A phenylalanine flanked by methionine and lysine side chains lies on a helix of the target, a UBC core domain-containing protein. This helix, with the neighbouring strand and loops, forms the site for an 81-residue minibinder. All structures and binding effects described here are computed, not measured.

Target sequence: MLTPARRCLMKDFKRLQEDAPAGVSGAPSENNIMVWNADGTFKLTIELTEEYPNKPPTVRFVSKLFHPNVYADGSICLDILQNHWSPTYDVSSILTSIQSLLDEPNPNSPANSQARDYEKLEQSWRDC

Starting binder: NKKKKSKKVKKIKKAFNEVEEKFMAAFENNDSAAAKAAFEEVKELYDEVDDEDDDEDDDELLERAFRMLLRLHKALKRLEQ

The predicted pose of the binder on its target:
């Protein structure tokens, strides 16, 4: 029996094969289709639940990343994964947003004070 | 009709098996272009099944097809390394 979440996963996988961010690939893990691995310019785990796509997945960087919007535990301060999630987003759009965040850090979503201090930014920073 | 539905499912399963055999032949020959083309054929067959009515038997076929997509995707990535 296919649940709505699992049907979404199949659609997301097909779209990811056609429309992933440059240099990034992603797929469900071998042992659990609700846990995905994305690999390329960055490495992520994406944990989905049966409430997906009504609720956002949990996304975490696997390797240590020195970035002002990424917490020490690898979790990400990104609005679409939190308060601005939309059920219309999919894994490809999440990966695209994360790639954009890595290219242009957001001063309004600080998650790593040491990384923030290394950035040469003229804007004020706030805690996430 | 149970008999008619069973024949349709067998035909679809045969089509998936034939495309998987094409993929495996391409894989053994290290032909990544042919392997990728066969993988795309599996995606197209999945779309044909997914466009059918929502039926519990169709759900089982869709799940099996998706797991095949994942297996072939993994094999294709190893070939492209």
């Amino acid at each position: 029996m296919l649940t709505p979440a699992r049907r979404c996963l199949m659609k997301d996988f097909k779209r990811l094969q056609e429309d992933a961010p440059a240099g990034v690939s992603g797929a469900p893990s071998e042992n659990n289709i609700m846990v995905w691995n994305a690999d390329g310019t960055f490495k992520l785990t994406i944990e989905l639940t049966e409430e997906y796509p009504n609720k956002p997945p949990t996304v975490r960087f696997v390797s240590k990343l020195f970035h002002p919007n990424v917490y020490a535990d690898g979790s990400i301060c990104l609005d679409i994964l939190q308060n601005h999630w939309s059920p219309t987003y999919d894994v490809s759009s999440i990966l695209t947003s994360i790639q954009s965040l890595l290219d242009e850090p957001n001063p309004n979503s600080p998650a790593n004070s040491q990384a923030r201090d290394y950035e040469k930014l003229e804007q004020s920073w706030r805690d996430c | 009709n149970k008999k008619k539905k069973s024949k349709k499912v067998k035909k679809i399963k045969k089509a998936f098996n034939e495309v998987e055999e094409k993929f495996m032949a391409a894989f053994e020959n290290n032909d990544s272009a042919a392997a990728k083309a066969a993988f795309e054929e599996v995606k197209e067959l999945y779309d044909e099944v997914d466009d059918e009515d929502d039926d519990e038997d169709d759900d089982e076929l869709l799940e099996r097809a998706f797991r095949m997509l994942l297996r072939l995707h993994k094999a294709l990535k190893r070939l492209e390394q």

The phenylalanine is target Phe13, initially covered by Phe66, Leu70 and His73 from the binder's third helix. Binder Tyr46, on the second helix, rests against target Met10 and Lys14, while binder Asp50, Asp54 and Asp59 form salt bridges with target Arg7. Throughout, residues cited with numbers up to 33 are the target's, and those from 43 onward are the binder's.

The first mutant combines Asp59Leu, Leu62Tyr and His73Ile, and is predicted to destabilize binding relative to the start. It cannot be placed reliably on the target. These third-helix changes remove the charge paired with Arg7, enlarge the side chain beside Leu2 and give up a hydrogen bond to Gln17, and any of them could be responsible.

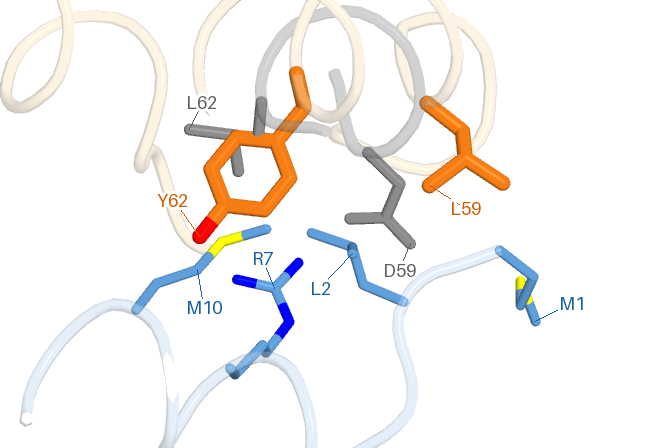
Leu62Tyr and Asp59Leu are laid onto the earlier pose, with old side chains gray, new ones orange and target Met1, Leu2, Arg7 and Met10 blue. In every panel, a dashed line is a polar contact in that particular model; only those that persist from model to model count as bonds in the text.

Together, Asp50Asn, Asp59Val and Leu62Ile disfavor predicted binding, and no dependable complex emerges. Both aspartates previously paired with target Arg7, so lost charge attraction is a plausible cause, although the altered branching beside Leu2 may also matter. The starting design is kept.

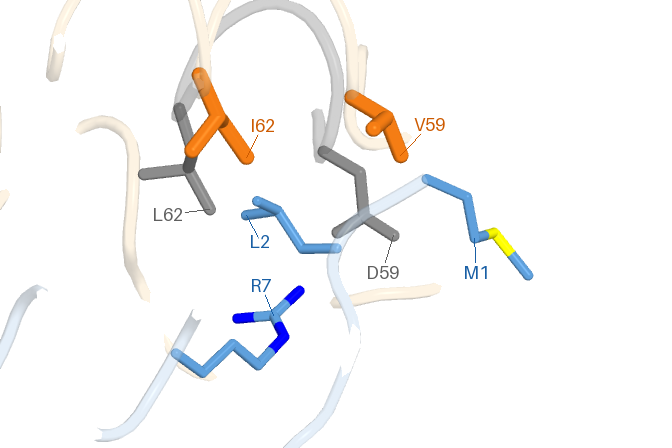
Asp59Val and Leu62Ile are overlaid on the earlier pose near target Met1, Leu2 and Arg7.

The His73Arg mutant, set against the start, is a stronger binder in the model. Like histidine, arginine touches target Phe13 and hydrogen-bonds to Gln17, but it also reaches Ala27 on the strand. Binder Arg67 gains a hydrogen bond to the Glu30 backbone, while the salt bridges of Lys43 and Asp50 disappear. A longer chain with a polar tip appears to suit this edge of the site, and the change is carried forward.

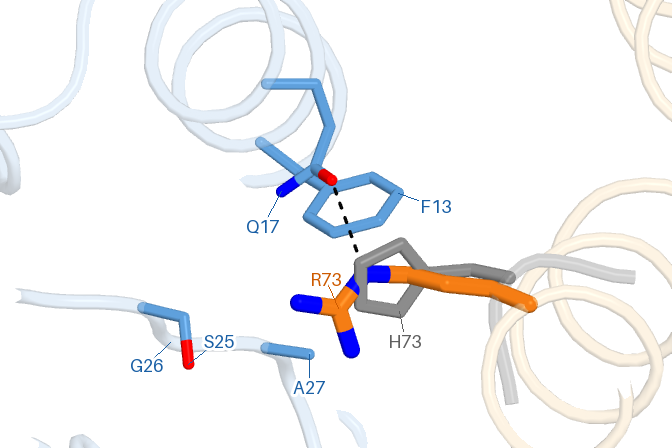
His73Arg is shown with target Phe13, Gln17 and Ala27.

The complex bearing Phe66Leu, Leu70Ala and Arg71Asn is expected to be much looser than that of the best design so far, and its geometry is uncertain. Beforehand, Phe66 fills a hydrophobic patch of target Leu9, Met10, Phe13, Pro28 and Ile33, with Leu70 alongside and Arg71 against Glu30. Shrinking all three probably leaves this surface poorly covered.

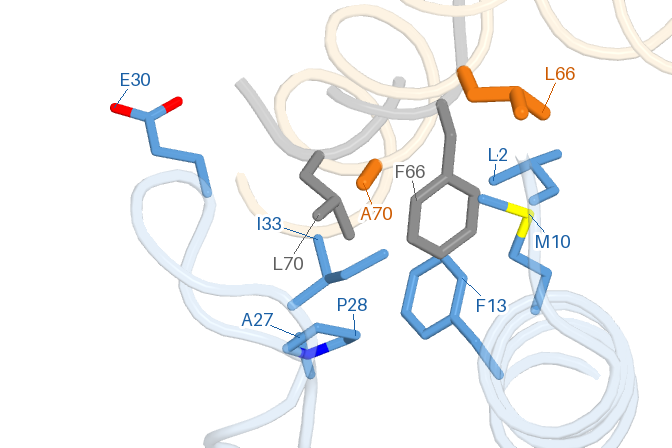
Phe66Leu and Leu70Ala are laid onto the earlier pose by target Met10, Phe13, Pro28 and Ile33.

The binder with Leu62Met is predicted to outbind the best design so far. Leucine at this third-helix position touches only target Leu2, whereas methionine also reaches Met10 and Lys11, presumably because its unbranched chain can extend along the target helix. Binder Tyr46 gains a hydrogen bond to the Met10 backbone as Arg67 loses its bond to Glu30. Met62 is retained with Arg73.

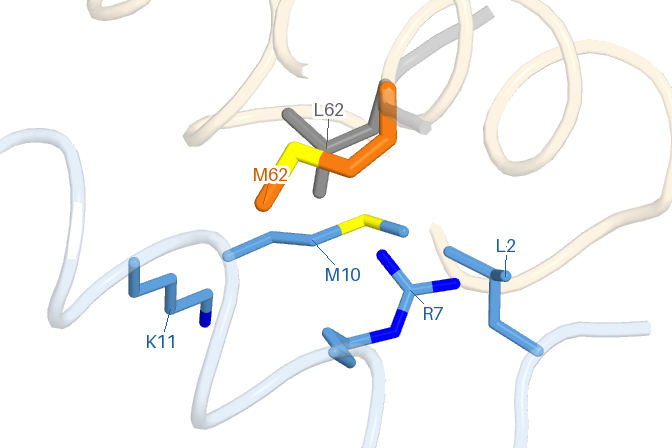
Leu62Met appears with target Leu2, Met10 and Lys11, the old binder laid onto the new pose.

With Asp54Arg, the modelled hold on the target loosens. The aspartate, in a binder loop, lies against target Arg7 and forms a salt bridge with it. Arginine instead brings a like charge close, and the switch from attraction to repulsion probably explains the loss.

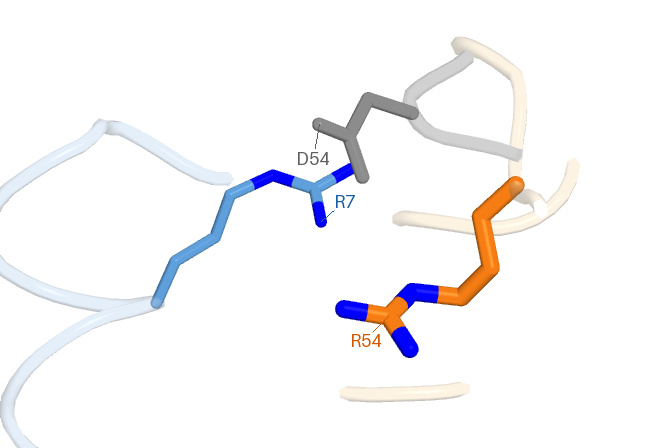
Asp54Arg appears beside target Arg7, the old binder laid onto the new pose.

For Lys43Met, the computed verdict is a large destabilization of binding. The second-helix lysine only grazes target Lys14, Gln17 and Glu18, while methionine settles against them and binder Leu69 loses its contacts with Lys14 and Gln17. That exchange hardly explains so large an effect, though removing a positive charge near Glu18 may contribute.

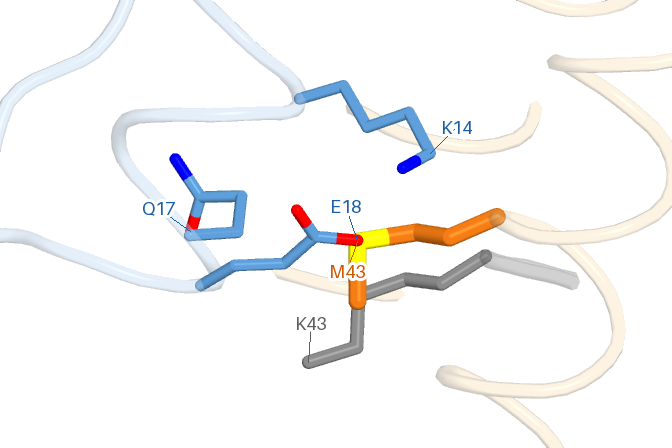
Lys43Met is shown with target Lys14, Gln17 and Glu18.

Combining Lys43Glu, Asp54Ser and Arg73Gln strongly disfavors predicted binding. The binder shifts, bringing Glu43 against target Met10. Ser54 lacks the salt bridge to Arg7, and Gln73 keeps the hydrogen bond to Gln17 but no longer reaches Ala27. New contacts, including a salt bridge from binder Glu63 to Arg6, apparently fail to compensate, and no single change can be blamed.

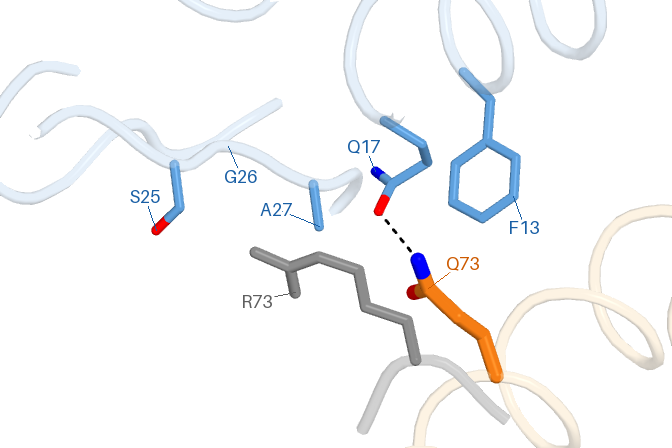
Arg73Gln is shown with target Phe13, Gln17 and Ala27.

The Phe66Trp mutant is modelled as a far weaker binder than the best design so far, with no trustworthy placement. Phenylalanine fits among target Met10, Phe13, Pro28 and their neighbours. Since tryptophan is also aromatic and largely hydrophobic, the likely difficulty is that its bigger ring system exceeds the space available.

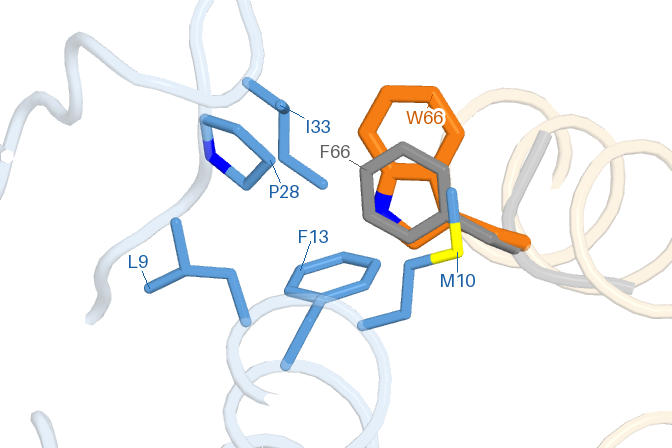
Phe66Trp is drawn among target Leu9, Met10, Phe13, Pro28 and Ile33.

The complex bearing Leu70Val is predicted to be much looser than that of the best design so far. Leucine leans on target Phe13, whereas the mutant has no well-defined binding mode. Valine is shorter and branches next to the backbone, which could both limit its reach and weaken the binder's third helix.

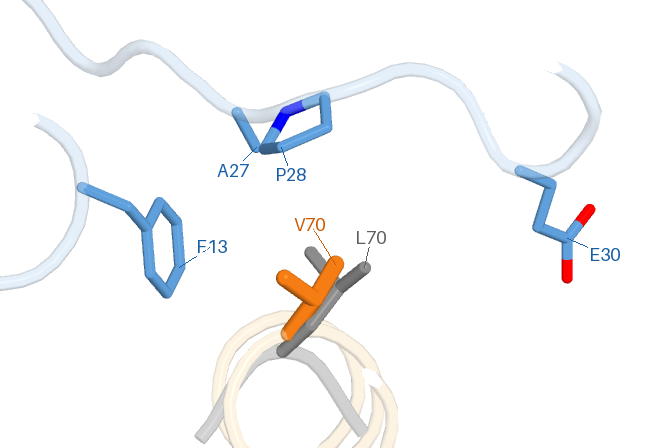
Leu70Val is drawn near target Phe13, Ala27, Pro28 and Glu30.

The binder with Asp59Met falls far short of the best design so far in computed binding, and its position on the target is unresolved. Aspartate touches target Met1 and Leu2, hydrogen-bonds to the Leu2 backbone and pairs with Arg7. Methionine cannot replace those polar interactions, a deficit that may also have affected the earlier mutants with leucine or valine here.

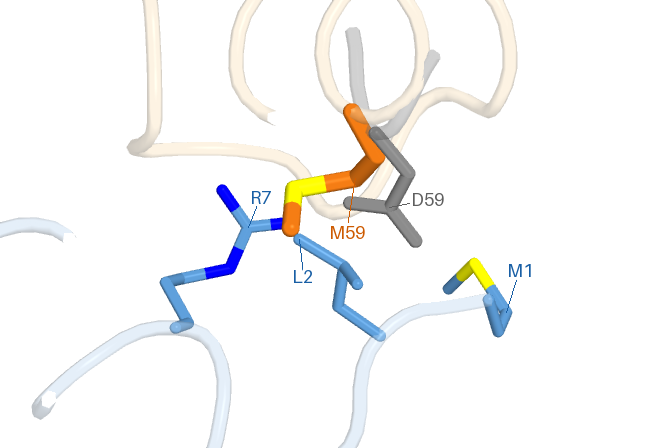
Asp59Met is overlaid on the earlier pose beside target Met1, Leu2 and Arg7.

With Arg73Phe, the binder's predicted grip slackens. The ring still contacts target Phe13, Gln17 and Ala27, but cannot make arginine's hydrogen bond to Gln17. Packing alone therefore seems insufficient here, although contacts lost elsewhere, such as that of binder Met62 with Lys11, may add to the cost.

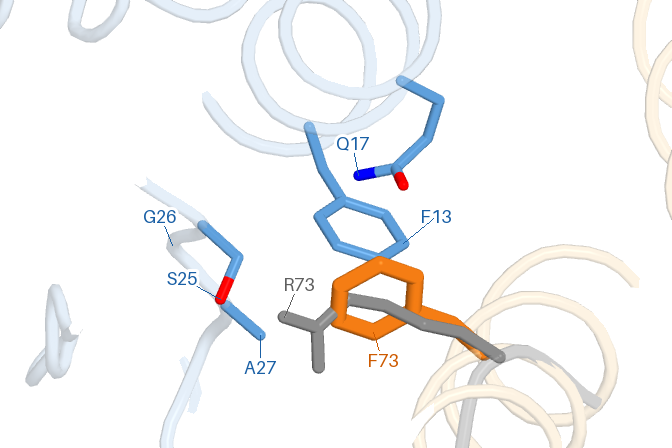
Arg73Phe is drawn with target Phe13, Gln17 and Ala27.

The mutant carrying Asp47Trp, Glu63Val and Phe66Met is computed to destabilize binding severely, and yields no reliable arrangement. It gives up the salt bridge from Asp47 to target Lys14, shortens a side chain touching Met10 and removes the ring from the hydrophobic patch. Their separate costs cannot be distinguished.

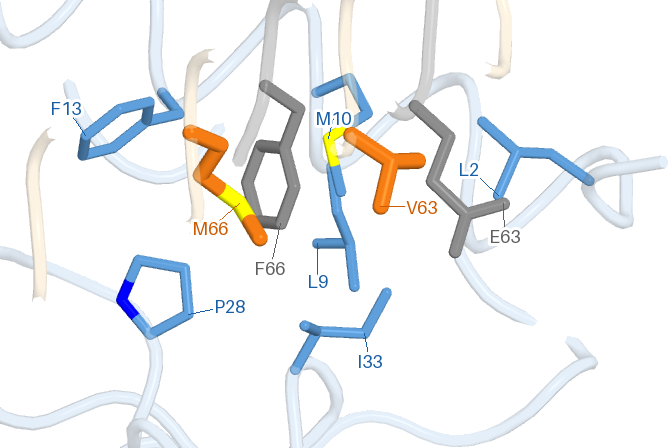
Phe66Met and Glu63Val are shown with target Leu2, Met10, Phe13 and Ile33.

Glu63Tyr, in the third helix, strongly disfavors binding in the model. Glutamate contacts target Met10, while tyrosine lies against Leu2 and Ile33 instead. Binder Tyr46 meanwhile loses its hydrogen bond to the Met10 backbone and its contact with Lys14, and Asp50 leaves Lys11. The bulky ring may be accommodated at the second helix's expense.

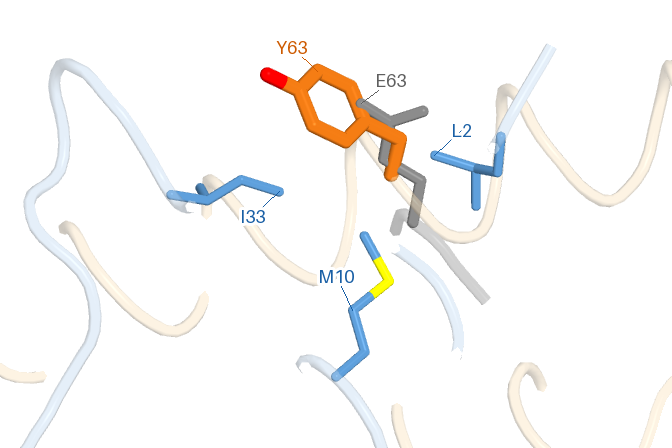
Glu63Tyr is shown with target Leu2, Met10 and Ile33.

The mutant with Asp47Gln, Glu56Ala and Arg73Asp is predicted to be a much weaker binder than the best design so far, and cannot be positioned with confidence. Glu56 only brushes target Met1, so the more plausible causes are the lost charge opposite Lys14 and the short acid replacing arginine beside Phe13, though neither is isolated.

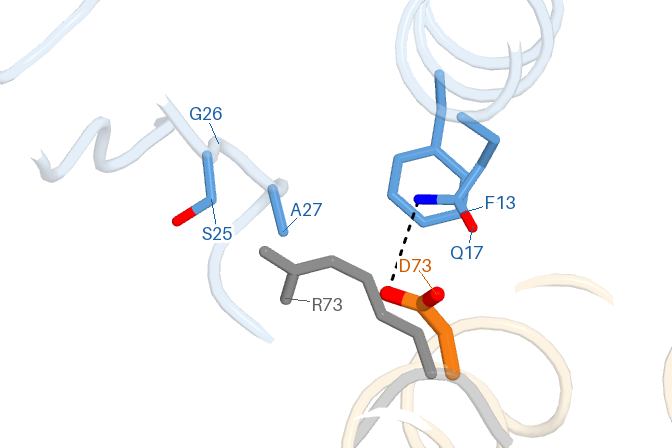
Arg73Asp is drawn near target Phe13, Gln17 and Ala27.

The complex bearing Leu70Asn is expected to be looser than that of the best design so far. Asparagine still touches target Phe13, but binder Phe66 loses Leu9 and Arg73 loses Ala27. The penalty is smaller than with valine, which suggests that shape matters alongside hydrophobicity, since asparagine is polar but branches at the same carbon as leucine.

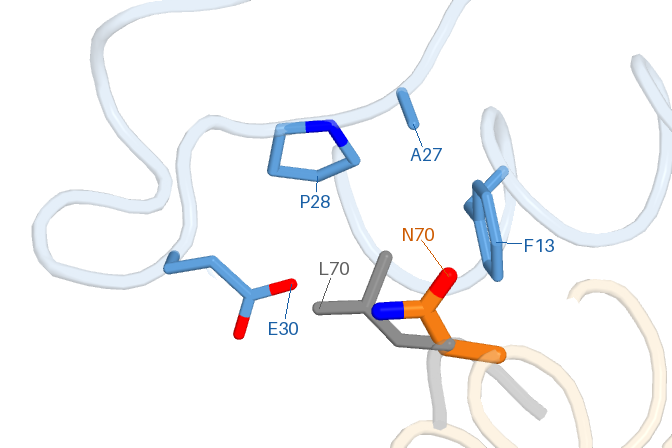
Leu70Asn is shown with target Phe13, Ala27, Pro28 and Glu30.

The binder with Tyr46Phe, Asp55Thr and Leu69Met is predicted to outbind the best design so far. Phe46 gives up the hydrogen bond to the target Met10 backbone but adds Lys11 to its contacts with Met10 and Lys14. Met69, in the third helix, keeps Phe13 and Lys14 while releasing Gln17, and loop position 55 makes no lasting contact before or after. Better packing along the lysines' hydrocarbon stems is one possible reason, but the credit cannot be divided, and all three changes are carried forward.

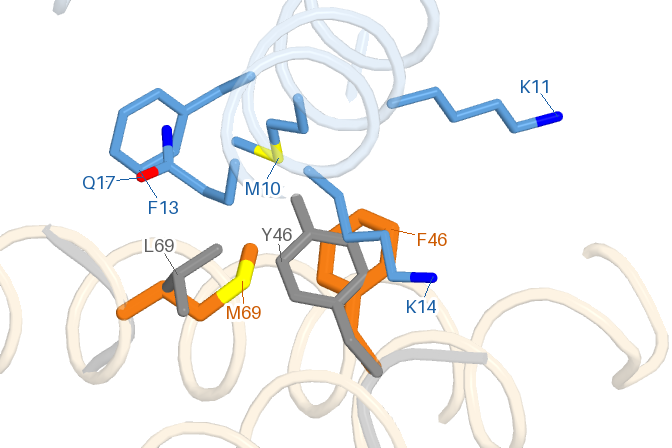
Tyr46Phe and Leu69Met are shown with target Met10, Lys11, Phe13, Lys14 and Gln17.

With Met69Trp, the computed hold on the target loosens sharply. Tryptophan keeps methionine's contacts with target Phe13 and Lys14 and adds Gln17, but binder Phe46 loses Lys11 and Lys14. The large ring plausibly crowds its neighbour away from the target helix.

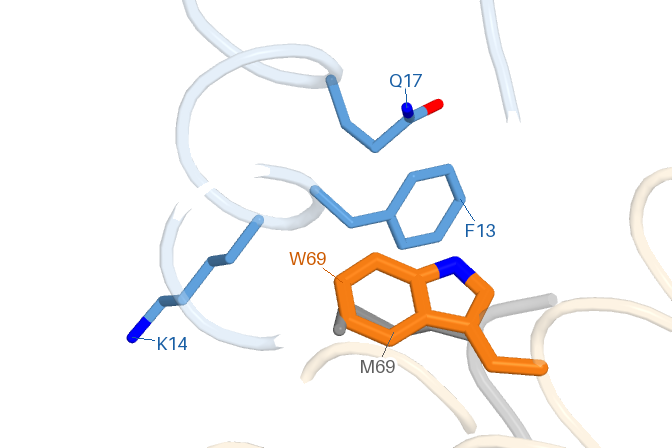
Met69Trp is drawn against target Phe13, Lys14 and Gln17.

The best design overall thus carries Tyr46Phe, Asp55Thr, Leu62Met, Leu69Met and His73Arg. Its interface is modelled with confidence, and its predicted binding is far better than that of the start.

Final binder: NKKKKSKKVKKIKKAFNEVEEKFMAAFENNDSAAAKAAFEEVKELFDEVDDEDDTEDDDELMERAFRMMLRLRKALKRLEQ

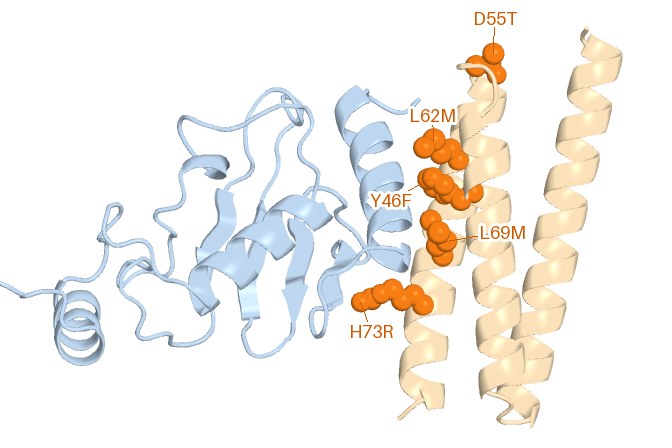
The final complex has the target in pale blue and the binder in pale orange, with side chains that differ from the start as orange spheres.

The predictions favor a binder that covers target Met10, Phe13 and Pro28 with closely fitted hydrophobic side chains, led by phenylalanine at 66 and leucine at 70. Flexible methionine at 62 extends this surface from Leu2 to Lys11, and Phe46 and Met69, supported as part of a combined change, both meet Lys14. Position 73 does best with a long hydrogen-bonding side chain, and in the final model its arginine lies on Phe13 and bonds to target Ser25 in place of Gln17.

Around this core, the predictions favor complementary charges: binder Asp54 and Asp59 facing Arg7, Asp47 and Asp50 facing Lys14 and Lys11, and Lys43 near Glu18. They argue against removing or reversing the charges by Arg7, placing valine or asparagine at 70, and introducing tryptophan at 66 or 69 or tyrosine at 63. A side chain that gains contacts of its own can still weaken predicted binding when its neighbours lose theirs.